Binder design against a chelicerate 3CxxC-type domain-containing protein

The target is a 3CxxC-type domain-containing protein from Chelicerata, possibly a single domain of it, with this sequence: MAPVSGRLCSGMEQVWQAEFQKLFSQYVPQSWYLLPVVQRPIGVNWQTFVDSAKVRFCCEECGHGWTSMKGRISFWFLLTSHGEGLVTFKLYGQQCDKCKVGRYEPAMWYPEEVVKVLVNIYNRVGQVYYGFQQPPIHKNRRPGKPRNPHNAELCQACKDGVCSERR

The site spans a set of strands, the adjoining loops and part of a helix. The starting design is a helical minibinder of 74 residues: SDEELARYAHQQAVMLFKAIKIGAEHGVDVIGYIESAIAEFRRLADEMKDEDYKRILEEAVRRLEEILAELKSQ

The two are predicted to dock like this:
Amino acid sequence: MAPVSGRLCSGMEQVWQAEFQKLFSQYVPQSWYLLPVVQRPIGVNWQTFVDSAKVRFCCEECGHGWTSMKGRISFWFLLTSHGEGLVTFKLYGQQCDKCKVGRYEPAMWYPEEVVKVLVNIYNRVGQVYYGFQQPPIHKNRRPGKPRNPHNAELCQACKDGVCSERR
Amino acid sequence: SDEELARYAHQQAVMLFKAIKIGAEHGVDVIGYIESAIAEFRRLADEMKDEDYKRILEEAVRRLEEILAELKSQ
Repeated sequence: MAPVSGRLCSGMEQVWQAEFQKLFSQYVPQSWYLLPVVQRPIGVNWQTFVDSAKVRFCCEECGHGWTSMKGRISFWFLLTSHGEGLVTFKLYGQQCDKCKVGRYEPAMWYPEEVVKVLVNIYNRVGQVYYGFQQPPIHKNRRPGKPRNPHNAELCQACKDGVCSERR
Repeated sequence: SDEELARYAHQQAVMLFKAIKIGAEHGVDVIGYIESAIAEFRRLADEMKDEDYKRILEEAVRRLEEILAELKSQ
């Protein structure tokens, strides 16, 4: 599967929504909604779940491309007392190591990675609100290393303090 | 079919409005997202050949503009 553009296009947003609805429609009678955000919602009742995925970047300035096994997504979710759930999320970017213009390039997500992280948040929501048993944490990572070492100074997730909490 | 696409578009708009309203009630800053959605829906409506789907997108824009105005007046 070829990666889609790191800027979320309407086709890619539709993949997120379609997969989300397929999974979360199972949480009857509650209605669950998905909403992208630029920062953690304000309030004490928000639950946090951070995940990682294989993603690809392409620098808009110089054309340099790279793959990261530490593409980060934060989810913040809650279930209201009125039976309505909301899952918000933020996709983290990375700066180009070659030209270092300071811009966080958006990640390009593979569809299978989108499905993976949505299954993970679905299970976490189940654990928090529906009595699911905690699934085994997947500790075996695929073989393969990024060509460049991970640089925390270029990683938005590391600067926001979420990088080391997930493998 | 055009009828299936129009039904799908309507359903997606309803879910979007609900997510935005719940988010706004619970500390999510939704203004930038609404502005981006309005711009995107206008662009899609201008490109749309199917009049039913175009009408659904234009109605979604109108409703998003109402929500945005309400939030900005607070």

All structures and binding effects described here come from a prediction model, and none is measured in a laboratory.

At the start, the binder's first helix lays Met15, Lys18, Ala19 and Ile22 against target Tyr33, and Lys18 forms a salt bridge with target Glu84. Binder His26 makes a backbone hydrogen bond to target Trp46. In the following loop, Gly27 bonds backbone to backbone with target Ile42, and Val28 rests on target Pro41 and Trp46. The binder has its own Tyr33, on the second helix. All swaps are made in the binder.

The first mutant changes methionine 15 to histidine, isoleucine 22 to phenylalanine and histidine 26 to leucine. Predicted affinity falls. His15 gains a hydrogen bond to target Gln21 and Phe22 reaches more of the surface, but the binder shifts and loses its backbone bonds to target Trp46 and Ile42, which may outweigh those gains.

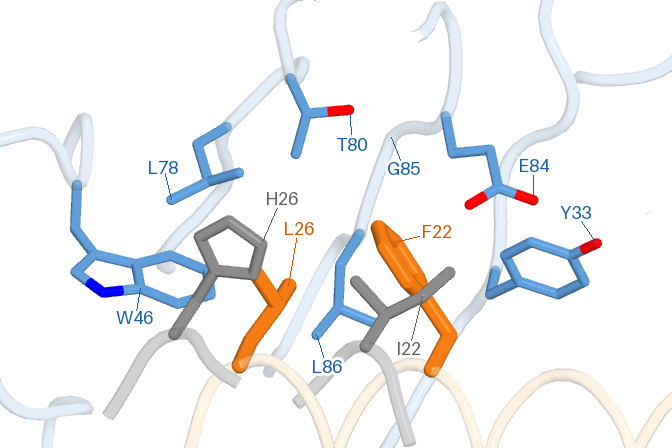
Isoleucine 22 to phenylalanine and histidine 26 to leucine are shown with old side chains gray, new ones orange, and target residues including Tyr33, Trp46 and Leu86 blue. Each close-up shows one of several predicted models, with close polar atoms joined by dashes; some don't hold up in repeat predictions, and the text doesn't count them.

With lysine 18 to tyrosine, alanine 19 to leucine and valine 28 to leucine, predicted binding is greatly reduced. The binder cannot be placed reliably, so any explanation is tentative: the charge that pairs with target Glu84 is gone, and the leucines may crowd target Leu35 and Trp46.

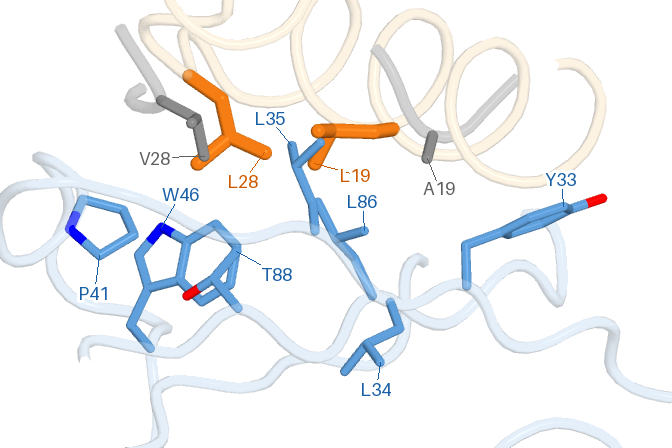
Valine 28 to leucine and alanine 19 to leucine are overlaid on the earlier pose, near target Leu35, Pro41 and Trp46.

Swapping methionine 15 to serine, lysine 18 to methionine and histidine 26 to tryptophan is predicted to impair binding severely. No dependable complex emerges. Two contacts with target Tyr33 are altered at once, and tryptophan may be too bulky where histidine meets target Thr80.

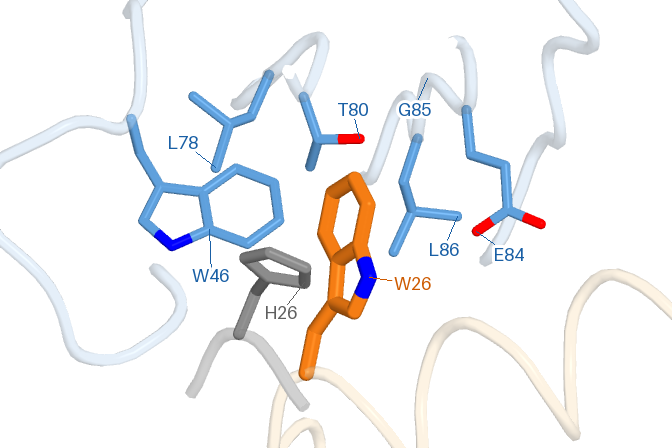
Histidine 26 to tryptophan is shown with target Trp46, Leu78, Thr80 and Leu86.

Another mutant combines alanine 19 to threonine, glycine 27 to phenylalanine and valine 28 to tryptophan. Predicted affinity falls steeply, and the binder's position becomes uncertain. Glycine allows backbone shapes that other residues resist, so a loop carrying two large rings plausibly cannot fit against target Pro41 and Ile42.

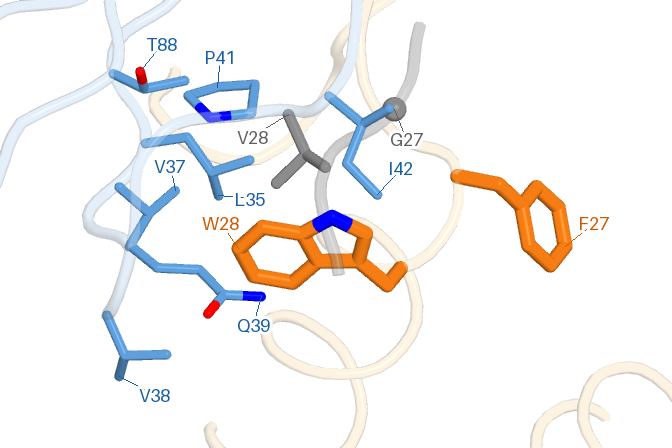
Valine 28 to tryptophan and glycine 27 to phenylalanine are overlaid on the earlier pose, beside target Pro41, Ile42 and Thr88.

Changing lysine 18 to valine, alanine 19 to leucine and histidine 26 to tryptophan greatly reduces predicted binding. There is again no trustworthy arrangement to inspect. Valine cannot form the salt bridge, and the other two swaps have each appeared in a poor mutant, though neither is tested alone.

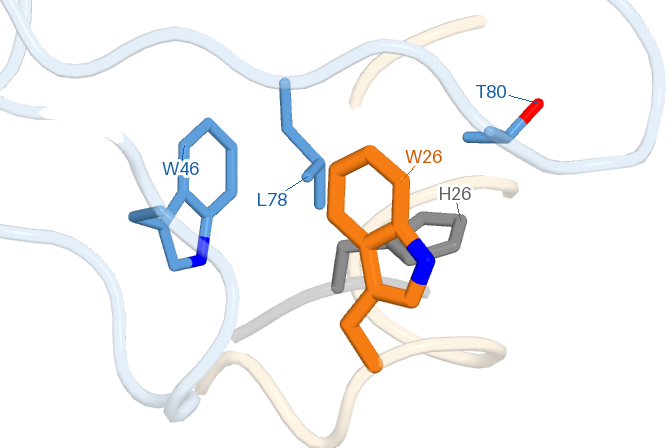
Histidine 26 to tryptophan appears beside target Trp46, Leu78 and Thr80.

With glutamine 12 to asparagine, methionine 15 to threonine and lysine 18 to methionine, predicted binding is essentially unchanged. Thr15 and Met18 still lie against target Tyr33, while the contact with target Gln21 and the salt bridge disappear, suggesting that neither is essential. The starting sequence remains the best design so far.

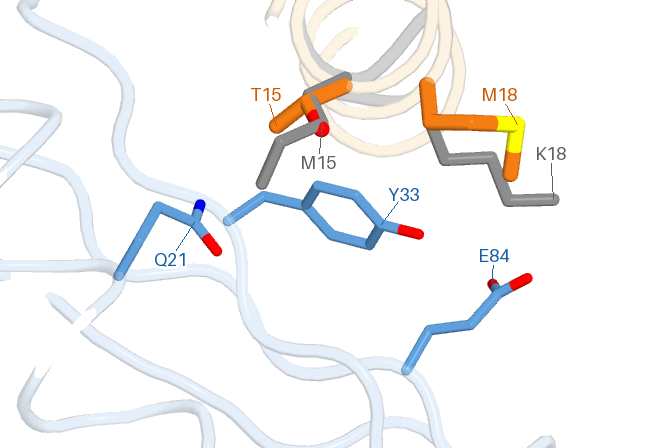
Methionine 15 to threonine and lysine 18 to methionine are shown with target Gln21, Tyr33 and Glu84.

The next mutant takes methionine 15 to asparagine, tyrosine 33 to alanine and alanine 60 to isoleucine. Predicted affinity rises. Binder Ala33 keeps contact with target Pro36 but gives up the tyrosine's contact with target Leu35 and its hydrogen bond to target Glu13. The binder shifts, and Val28 now also reaches target Thr88. Asn15 stays on target Tyr33, while Ile60, on the third helix, makes no lasting contact. Removing the bulky ring may let the binder settle better, although no swap is isolated. All three are carried forward.

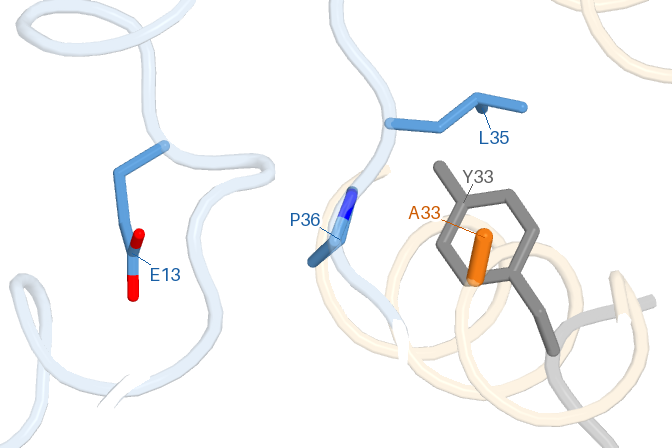
Binder tyrosine 33 to alanine is shown with target Glu13, Leu35 and Pro36.

On that background come glutamine 12 to leucine, glycine 32 to proline and arginine 42 to lysine. Predicted binding is improved. Leu12 lies against target Gln17 as the glutamine does, Pro32 adds a nonpolar contact with target Val38, and Lys42 has no stable partner on the target. Elsewhere, binder Tyr8 gains contact with target Glu13, and Asn15 forms hydrogen bonds to target Gln17 and the backbone of target Leu34. An amide can both donate and accept hydrogen bonds, so the benefit may partly reflect better seating of Asn15. With all three swaps kept, this becomes the best design so far.

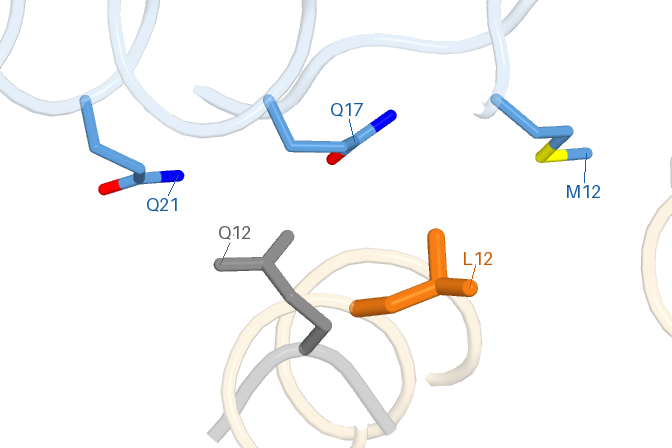
Glutamine 12 to leucine is shown with target Met12, Gln17 and Gln21.

Swapping asparagine 15 to serine, alanine 19 to leucine and glycine 27 to aspartate makes predicted affinity fall sharply. The shorter Ser15 keeps the bond to target Leu34 but not to Gln17, and Asp27 loses the backbone bond to target Ile42. Leu19 reaches target Trp46 and Leu86, yet the binder moves and Ile22 leaves target Tyr33 and Glu84. New contacts near the binder's N terminus apparently do not compensate.

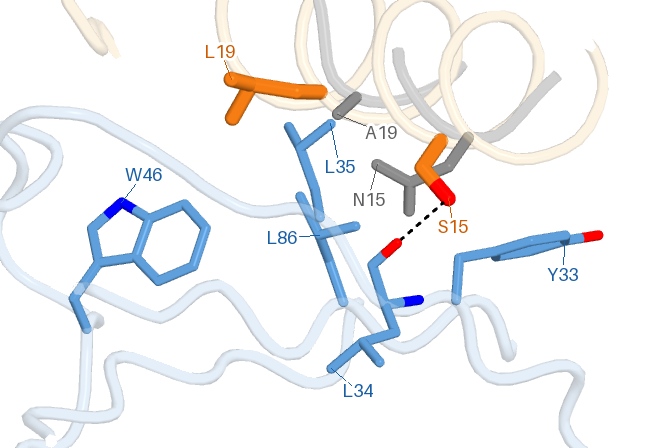
Asparagine 15 to serine and alanine 19 to leucine are shown near target Leu34, Leu35 and Trp46, with the old binder overlaid on the new pose.

Together, tyrosine 8 to glycine, isoleucine 22 to lysine and alanine 37 to glutamine are predicted to impair binding greatly. Lys22 forms a salt bridge with target Glu84 but lacks isoleucine's hydrophobic contact with target Leu86, and binder Glu25 now sits near that same negative charge. Positions 8 and 37 both let go of target Met12, and Asn15 loses its hydrogen bonds. An ion pair seems a poor trade for these losses.

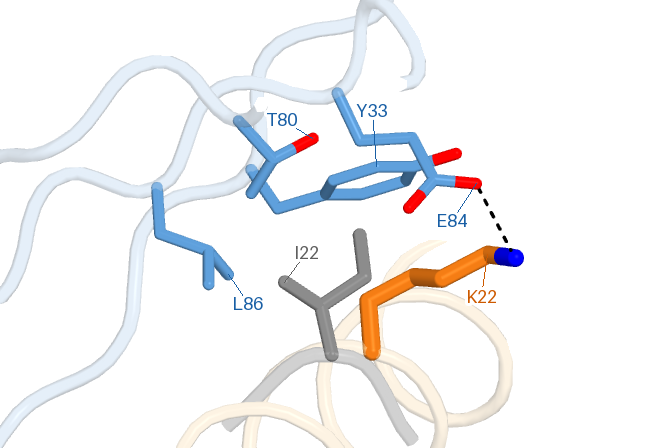
Isoleucine 22 to lysine is shown among target Tyr33, Thr80, Glu84 and Leu86.

With leucine 12 to glutamine, alanine 33 to leucine and glutamate 65 to arginine, predicted binding is reduced. Gln12 only grazes target Gln17, and Arg65 makes no persistent contact. Leu33 touches target Pro36 as well as Leu35, which the alanine contacts in the best design so far, but Asn15 loses its hydrogen bonds. Either added bulk at 33 or the reversal at 12 could unsettle the first helix.

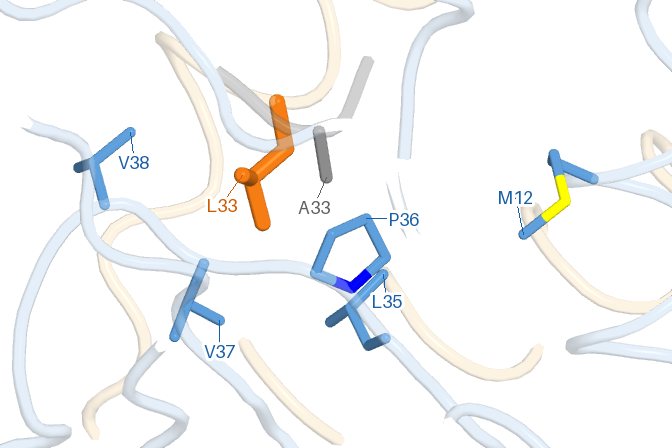
Alanine 33 to leucine is shown near target Met12, Leu35, Pro36 and Val38.

Another mutant carries tyrosine 8 to arginine, proline 32 to isoleucine and alanine 33 to methionine. Predicted affinity falls a long way. Arg8 retains contact with target Gln14 but loses target Glu13 and the bond to the backbone of target Met12. Ile32 still meets target Val38, and Met33 covers target Leu35 and Pro36. Once more, a larger residue at 33 accompanies the loss of Asn15's hydrogen bonds, though the change at 8 could also be responsible.

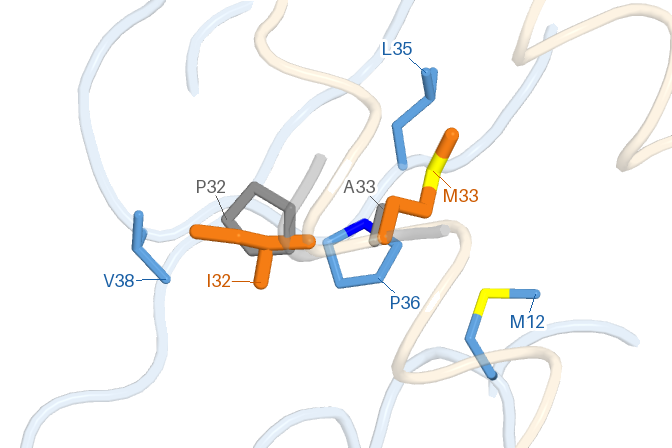
Alanine 33 to methionine and proline 32 to isoleucine appear with target Met12, Leu35, Pro36 and Val38.

Changing tyrosine 8 to glutamine, asparagine 15 to phenylalanine and alanine 37 to valine is predicted to impair binding. Phe15 spreads over a broad patch that includes target Phe20 and Trp32, but its ring cannot replace the amide's hydrogen bonds. Gln8 and Val37 also lose hold of target Met12, so the cost may lie in either region.

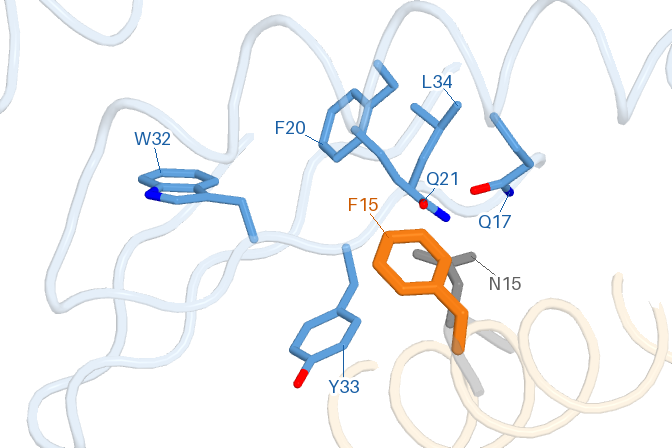
Asparagine 15 to phenylalanine is shown with target Gln17, Phe20, Trp32 and Leu34.

With asparagine 15 to valine, lysine 18 to phenylalanine and alanine 33 to glutamine, predicted binding is much reduced. Phe18 stays on target Tyr33, and Gln33 contacts target Leu35 and Pro36. Val15 only brushes the target and has no side-chain hydrogen bonding group, making it the likeliest cause.

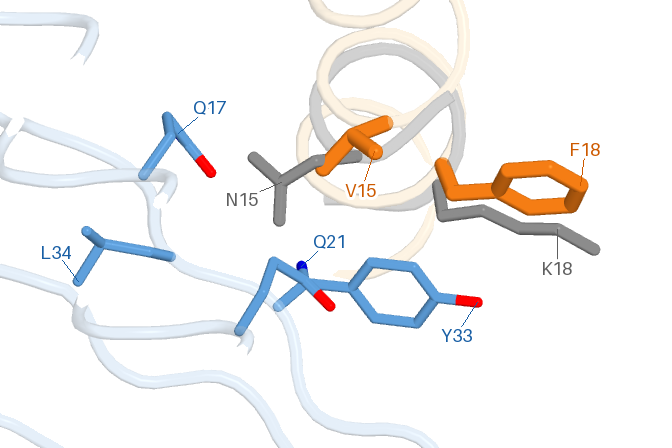
Asparagine 15 to valine and lysine 18 to phenylalanine are shown with target Gln17, Gln21, Tyr33 and Leu34.

For alanine 19 to leucine, valine 28 to tyrosine and serine 36 to valine, predicted affinity falls heavily. The placement is too uncertain for contacts to explain why. Tyrosine may overfill the space valine occupies among target Pro41, Trp46 and Thr88, and every mutant containing Leu19 has fared badly.

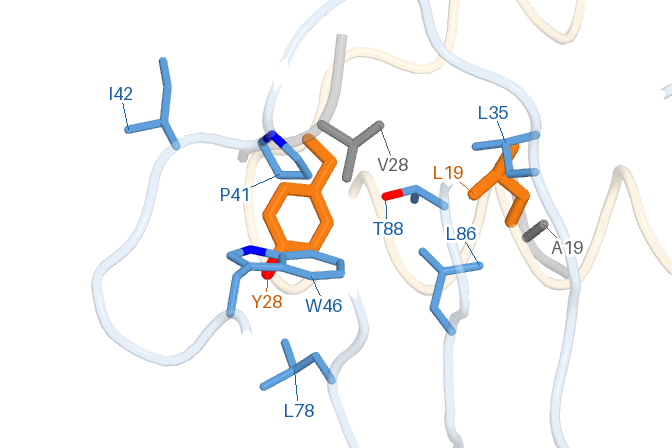
Valine 28 to tyrosine and alanine 19 to leucine are overlaid on the earlier pose, near target Leu35, Pro41, Trp46 and Thr88.

The best design overall carries Leu12, Asn15, Pro32, Ala33, Lys42 and Ile60. Its predicted binding is far better than at the start, and its interface is modelled with confidence. Its sequence is: SDEELARYAHQLAVNLFKAIKIGAEHGVDVIPAIESAIAEFKRLADEMKDEDYKRILEEIVRRLEEILAELKSQ

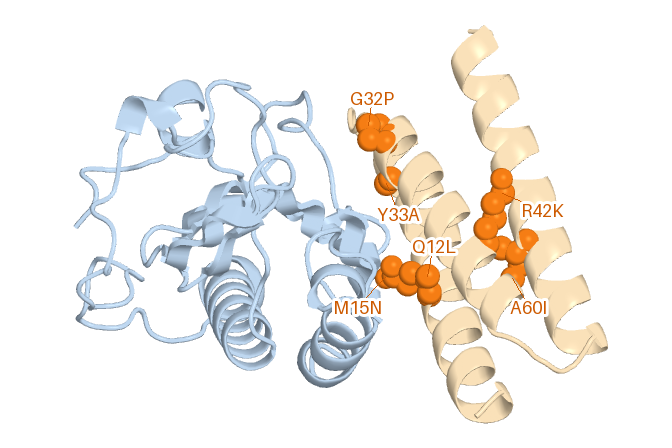
The final complex is shown with the target pale blue, the binder pale orange and side chains that differ from the start as orange spheres.

Since the swaps come in groups, preferences at single positions remain inferences. On the binder's first helix, the predictions favor tyrosine at 8 against target Met12, Glu13 and Gln14, leucine at 12 on target Gln17, and asparagine at 15 bonding to target Gln17 and the Leu34 backbone. They favor a small residue at 19 over target Leu35 and an aliphatic one at 22 against target Tyr33 and Leu86. Position 18 lies on target Tyr33 but appears not to need a salt bridge.

Around the binder's loop, the predictions favor keeping His26 and Gly27, with their backbone bonds to target Trp46 and Ile42, and a compact valine at 28. On the second helix, they favor proline at 32 on target Val38, alanine at 33 on target Leu35, and small residues at 36 and 37 beside target Met12. They argue against extra bulk at 19, 26 to 28 and 33, and against trading the hydrogen bonds of the first helix and loop for broader contact or a new salt bridge.